A helical minibinder against a DUF732 domain protein

The starting design was a 92-residue helical minibinder, seated against a largely helical face of a DUF732 domain-containing protein from Mycobacteriaceae. Every structure and outcome here is a computer prediction from a model of the interface, and none was measured.

Target: MKALAAPLGALLMLVAAGPAQADPADVDTDFLAALQAAGITYNRPDQAIVTAKMVCRFIAEGKPSPEVLDGLKERNPGLTTEHGSMFVGIAAHSYCPDQLVQNPVPAP

Starting binder: SNSGEVDEEEVEELAKKIVKKIEENPLLRRRIERFARERGMSYEEALEYVRERTRKFIRGLIEKEGRSIEKLRELFEKPEAALYGIIVLLDQ

From binder helix 3, F57 lay against target E82 and M86, L61 touched E82, and K64 formed a salt bridge with it. Binder E65 hydrogen-bonded to target T80 and H83, while R67, L75 and P79 met the target around A37 and A38. Helix 5 set A81, Y84, V88 and L89 along the target helix carrying S85 to H93. From helix 2, L27 and R31 rested on target V101.

The first design carried E65Q and was far less likely to bind, by the model. The glutamate had bonded to target T80 and H83 and leaned on the histidine ring, whereas the variant could not be placed reliably. Glutamine keeps the shape but loses the charge, which suggests that the carboxylate mattered.

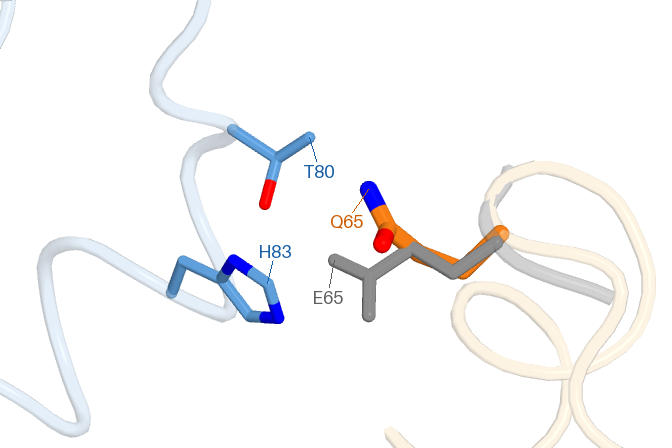
E65Q laid onto the earlier pose, with the old side chain gray, the new one orange, and target T80 and H83 blue. The close-ups each come from a single predicted structure, whose polar contacts are dashed; only those that persist from model to model count as bonds in the text.

With E65L, the modelled interaction got weaker than in the starting design, which remained the reference. No dependable pose emerged. Leucine might cover target H83, but its side chain cannot replace the hydrogen bonds.

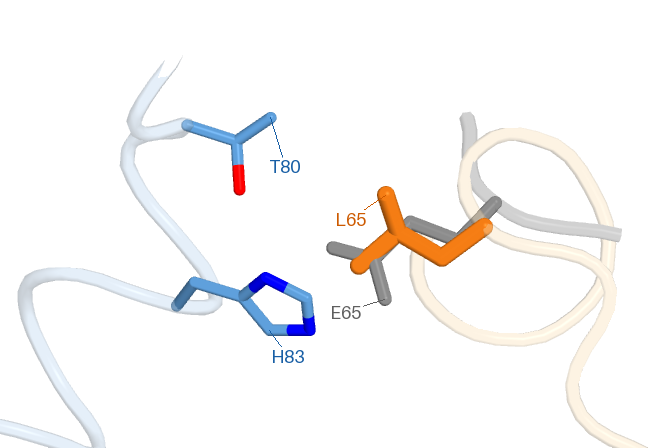
E65L beside target T80 and H83.

E65R gave a much poorer predicted binder, with an uncertain placement. Arginine is longer, positive and a hydrogen-bond donor, probably a bad match where target T80 and H83 had engaged an acceptor.

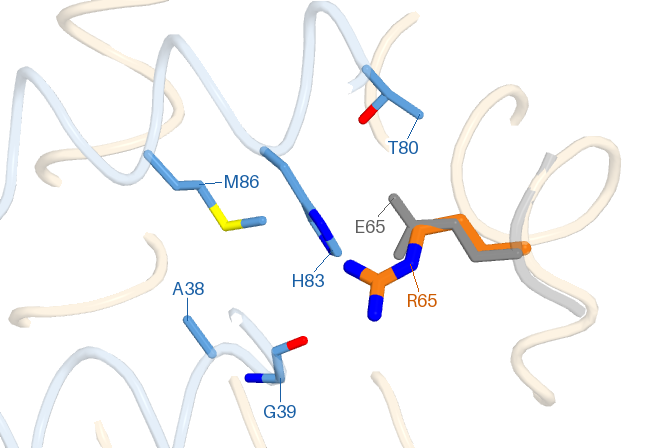
E65R laid onto the earlier pose, near target A38, T80, H83 and M86.

Together, L27H, L28M, K64R and L75A were predicted to impair binding severely. Binder L27 had covered target V101, with L28 at its fringe, K64 had paired with target E82, and L75 had met target A38. Losing leucine packing at separate sites may have hurt, but the pose was unresolved and no swap can be singled out.

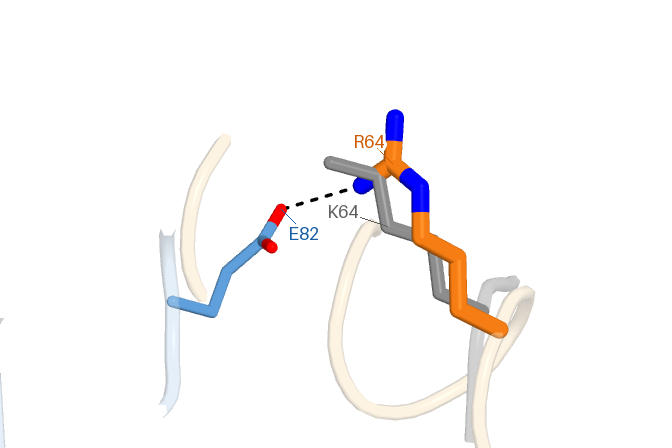
K64R beside target E82.

R34E left predicted binding about the same. The arginine in helix 2 had only grazed target Q102, and the glutamate grazed V101, so this peripheral position seemed to tolerate either charge. Added packing of binder L75 on target A37 and binder V88 on target L100 brought no clear gain, and the swap was dropped.

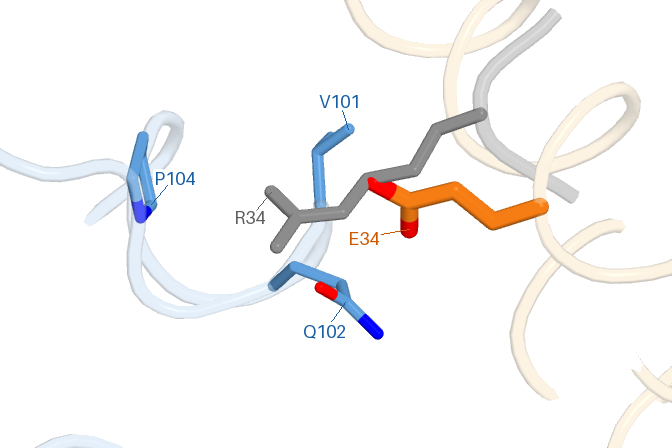
R34E near target V101, Q102 and P104.

A design combining E38D, L61F, E65R and L89F was far less likely to bind, by the model, and had no trustworthy pose. Binder E38 had lacked a steady partner, while L61 and L89 had touched target E82 and S85, respectively. E65R had been very damaging alone and could account for the result without any crowding by the phenylalanines.

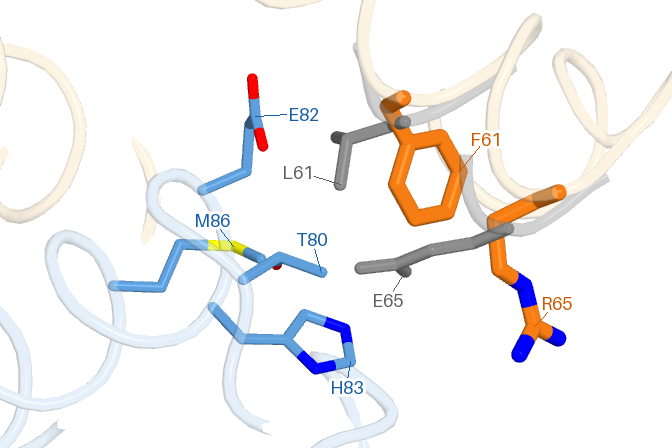
E65R and L61F laid onto the earlier pose, with target T80, E82, H83 and M86.

Q92D made no appreciable difference to the modelled interaction and was not kept. Either side chain at the binder's C terminus rested on target P66, suggesting little preference between amide and acid. Elsewhere, binder R34 picked up a hydrogen bond to the backbone of target V101.

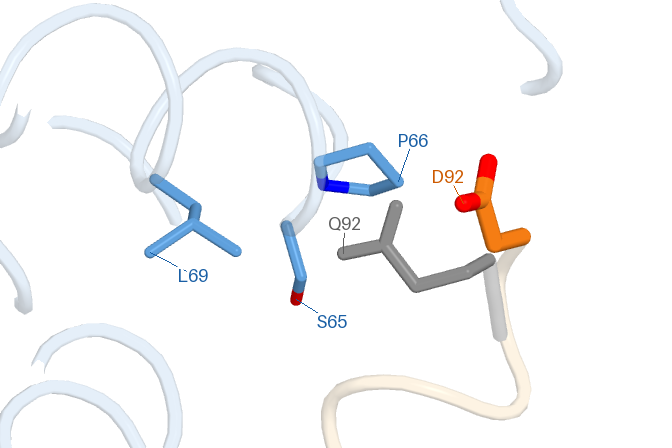
Q92D near target S65, P66 and L69.

With L28N, F57I, K64H and G85Q, the modelled interaction got much weaker, and the binder's position became uncertain. The swaps removed the ring over target M86 and the lysine paired with target E82, and made the fringe near target V101 more polar. Binder G85 had also lain close to target S85, M86 and G89, where glutamine may not fit. Any of these could have contributed.

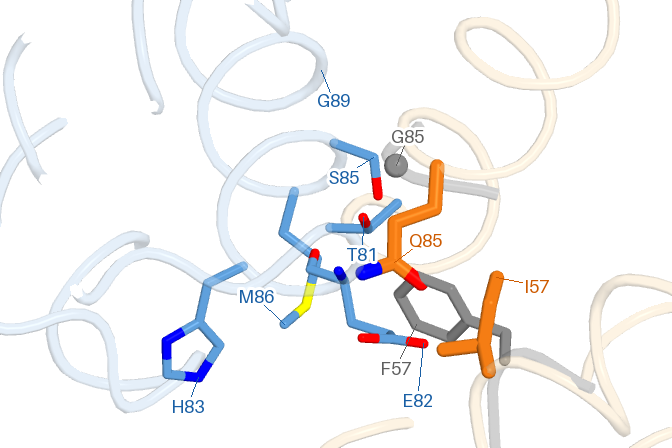
G85Q and F57I laid onto the earlier pose, near target E82, S85, M86 and G89.

E65M was predicted to impair binding sharply and yielded no reliable pose. Methionine is flexible but offers little to the polar groups of target T80 and H83. Like glutamine, leucine and arginine, it lacks the carboxylate that this site appeared to need.

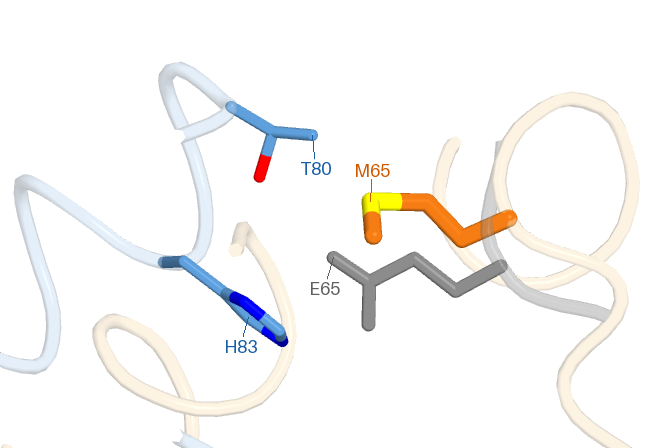
E65M laid onto the earlier pose, beside target T80 and H83.

R30K, R34E, F57L and L75D made a far poorer predicted binder, which could not be seated with confidence. Binder R30 had no stable contact, and R34E had been neutral alone. Suspicion therefore falls on the smaller side chain against target E82 and M86, or the charge placed beside the methyl group of target A38.

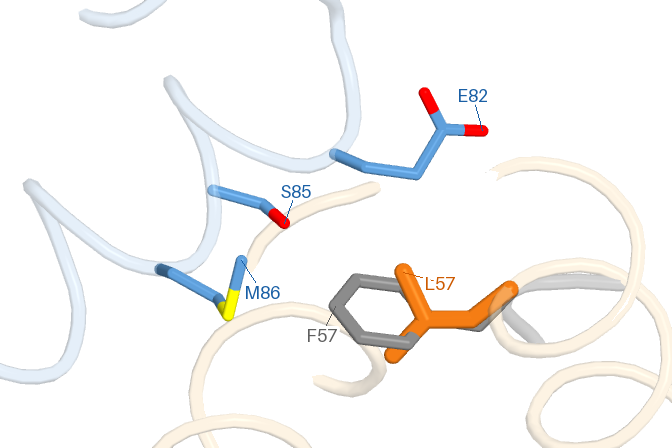
F57L laid onto the earlier pose, with target E82, S85 and M86.

F57W on its own was less likely to bind, by the model. Phenylalanine had fitted against target E82 and M86, and the bulkier indole may have overfilled that space, although there was no firm pose to check. The starting design was still the reference.

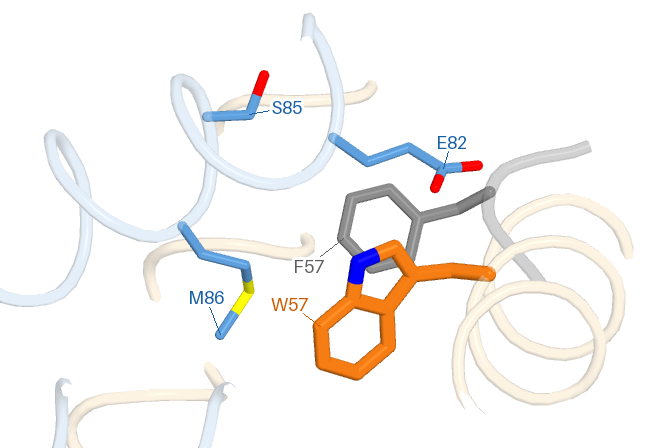
F57W near target E82, S85 and M86.

The combination of N2S, R30K, V50A and K71R was a far better predicted binder and became the reference. None of these positions held a steady target contact before or after, but the pose shifted. Binder R67 gained a hydrogen bond to the backbone of target A37, L75 reached that same alanine, and Y84 met target A92, while L61 left target E82. The effect was presumably indirect, and the contacts do not reveal which swap caused it.

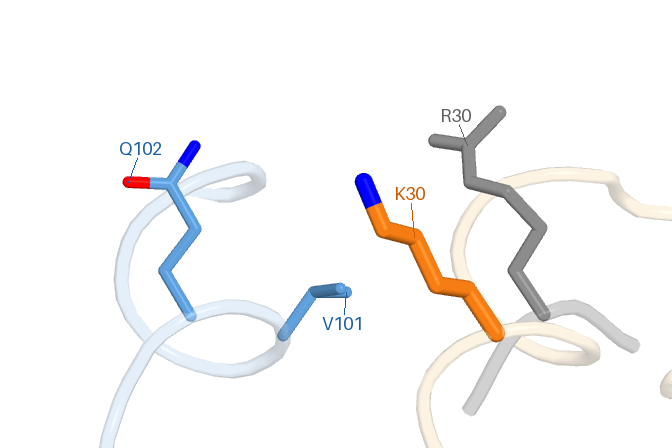
R30K near target V101 and Q102.

On that reference, R34F, Y84L, V88Y and L89Y weakened the modelled interaction. The new rings did find partners: F34 lay on target P104 and P106, Y88 bonded to the backbone of target S65, and Y89 spread from target S85 to T81 and E82. However, L84 lacked the tyrosine's contacts with target A92 and P97, the pose moved, and binder E65 lost its bond to target H83. Packing on target A37 and P66 also suffered, and these losses apparently outweighed the gains.

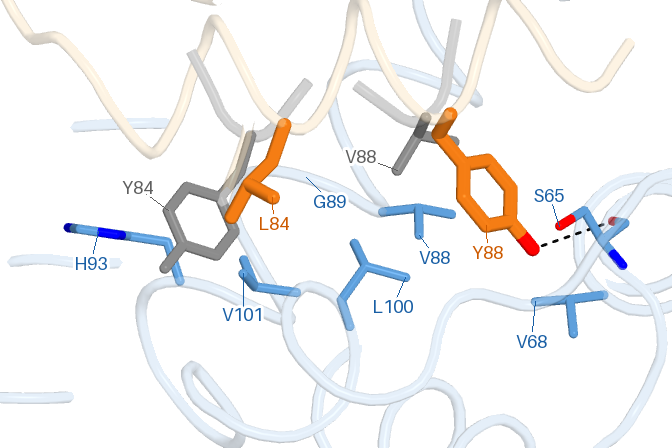
Y84L and V88Y among target S65, V88, G89, H93 and L100.

E63K was predicted to improve binding and was carried forward into a new reference. Neither side chain at this helix 3 position touched the target steadily, so the contacts offer no explanation. A longer-range electrostatic effect is possible.

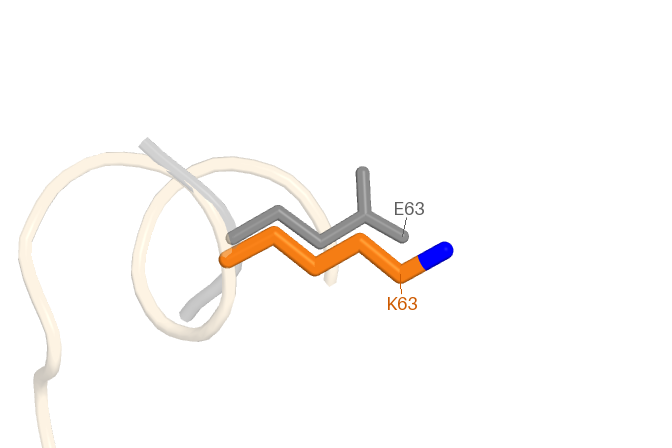
E63K, with no target residue close enough to be drawn.

T54S made the design far less likely to bind, by the model. Neither threonine nor serine held a target contact, yet binder R31 and R34 lost the hydrogen bonds they had by then formed to the backbone of target N103, and R31 came off target V105. The threonine methyl on helix 3 may have helped position helix 2.

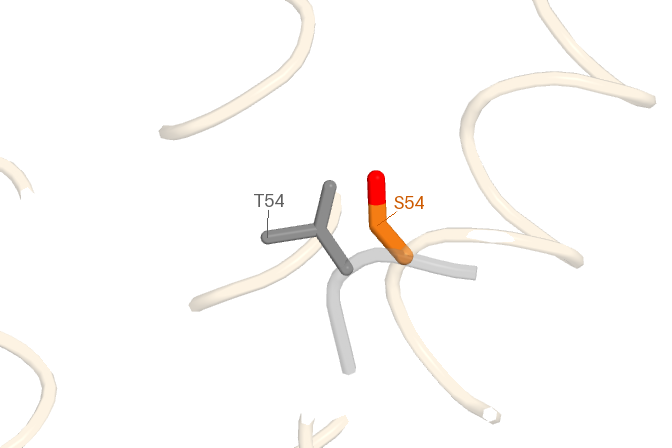
T54S, with no target residue near enough to show.

With P79Q, the modelled interaction got stronger, and this design became the reference. The loop proline had only brushed target A34, whereas glutamine lay against both A34 and A37. Neighbouring binder E80 gained a hydrogen bond to target H93, and R31 one to the backbone of target V101, though helix 2 gave up some packing on target Q102 and V105. Longer reach or a freer loop could explain the benefit.

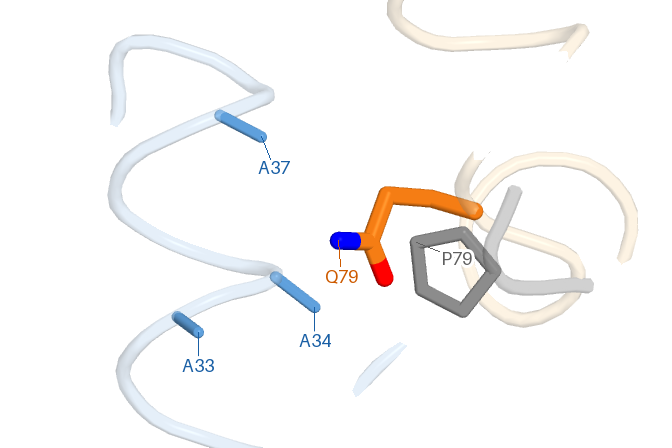
P79Q beside target A33, A34 and A37.

R31K, E38K, R39H and A82Y produced a much poorer predicted binder and were discarded. Binder R31 had bonded to the target backbone at V101, N103 and P104, but lysine kept only the packing on V101. Binder E38 had touched target V105, and R39 had held target P106 and P108, while their replacements made no steady contact. The new Y82 bonded to the backbone of target A34 and lay against A34, A38 and I90, apparently too little to offset the loosened hold on the target's tail.

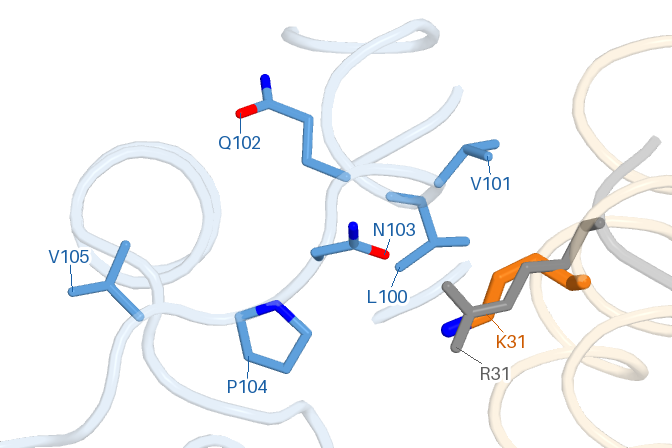
R31K alongside target L100 through V105.

The best design overall carried N2S, R30K, V50A, E63K, K71R and P79Q. It was a far better predicted binder than the start, with a confidently modelled interface.

Final binder: SSSGEVDEEEVEELAKKIVKKIEENPLLRKRIERFARERGMSYEEALEYARERTRKFIRGLIKKEGRSIERLRELFEKQEAALYGIIVLLDQ

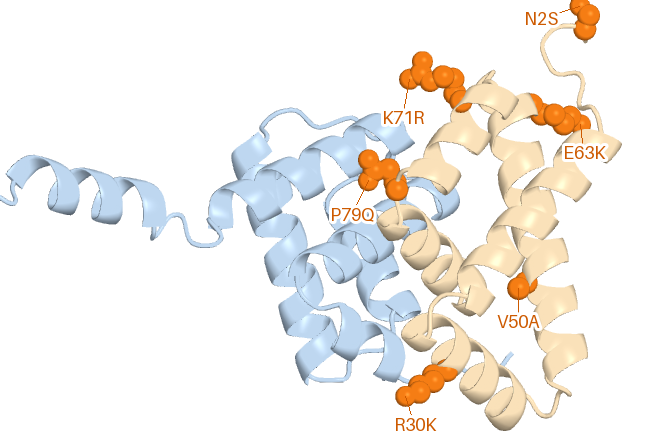
The final complex, with the target pale blue, the binder pale orange, and side chains that differ from the start as orange spheres.

Against this target, the predictions favored a glutamate at binder position 65, facing target H83, and a phenylalanine at 57, over target E82 and M86. They also favored glutamine at 79, against target A34 and A37. On the less direct evidence of combined swaps, they preferred leucine at 75 beside target A38, a helix 5 face of Y84, G85, V88 and L89, and arginines at 31 and 39 to bond with the backbone of the target's C-terminal tail. Away from the interface, they favored lysine at 63 and threonine at 54. The changes to avoid were removing the carboxylate at 65, enlarging the ring at 57, trimming T54 and, more tentatively, trading the established contacts for extra aromatic bulk on helix 5.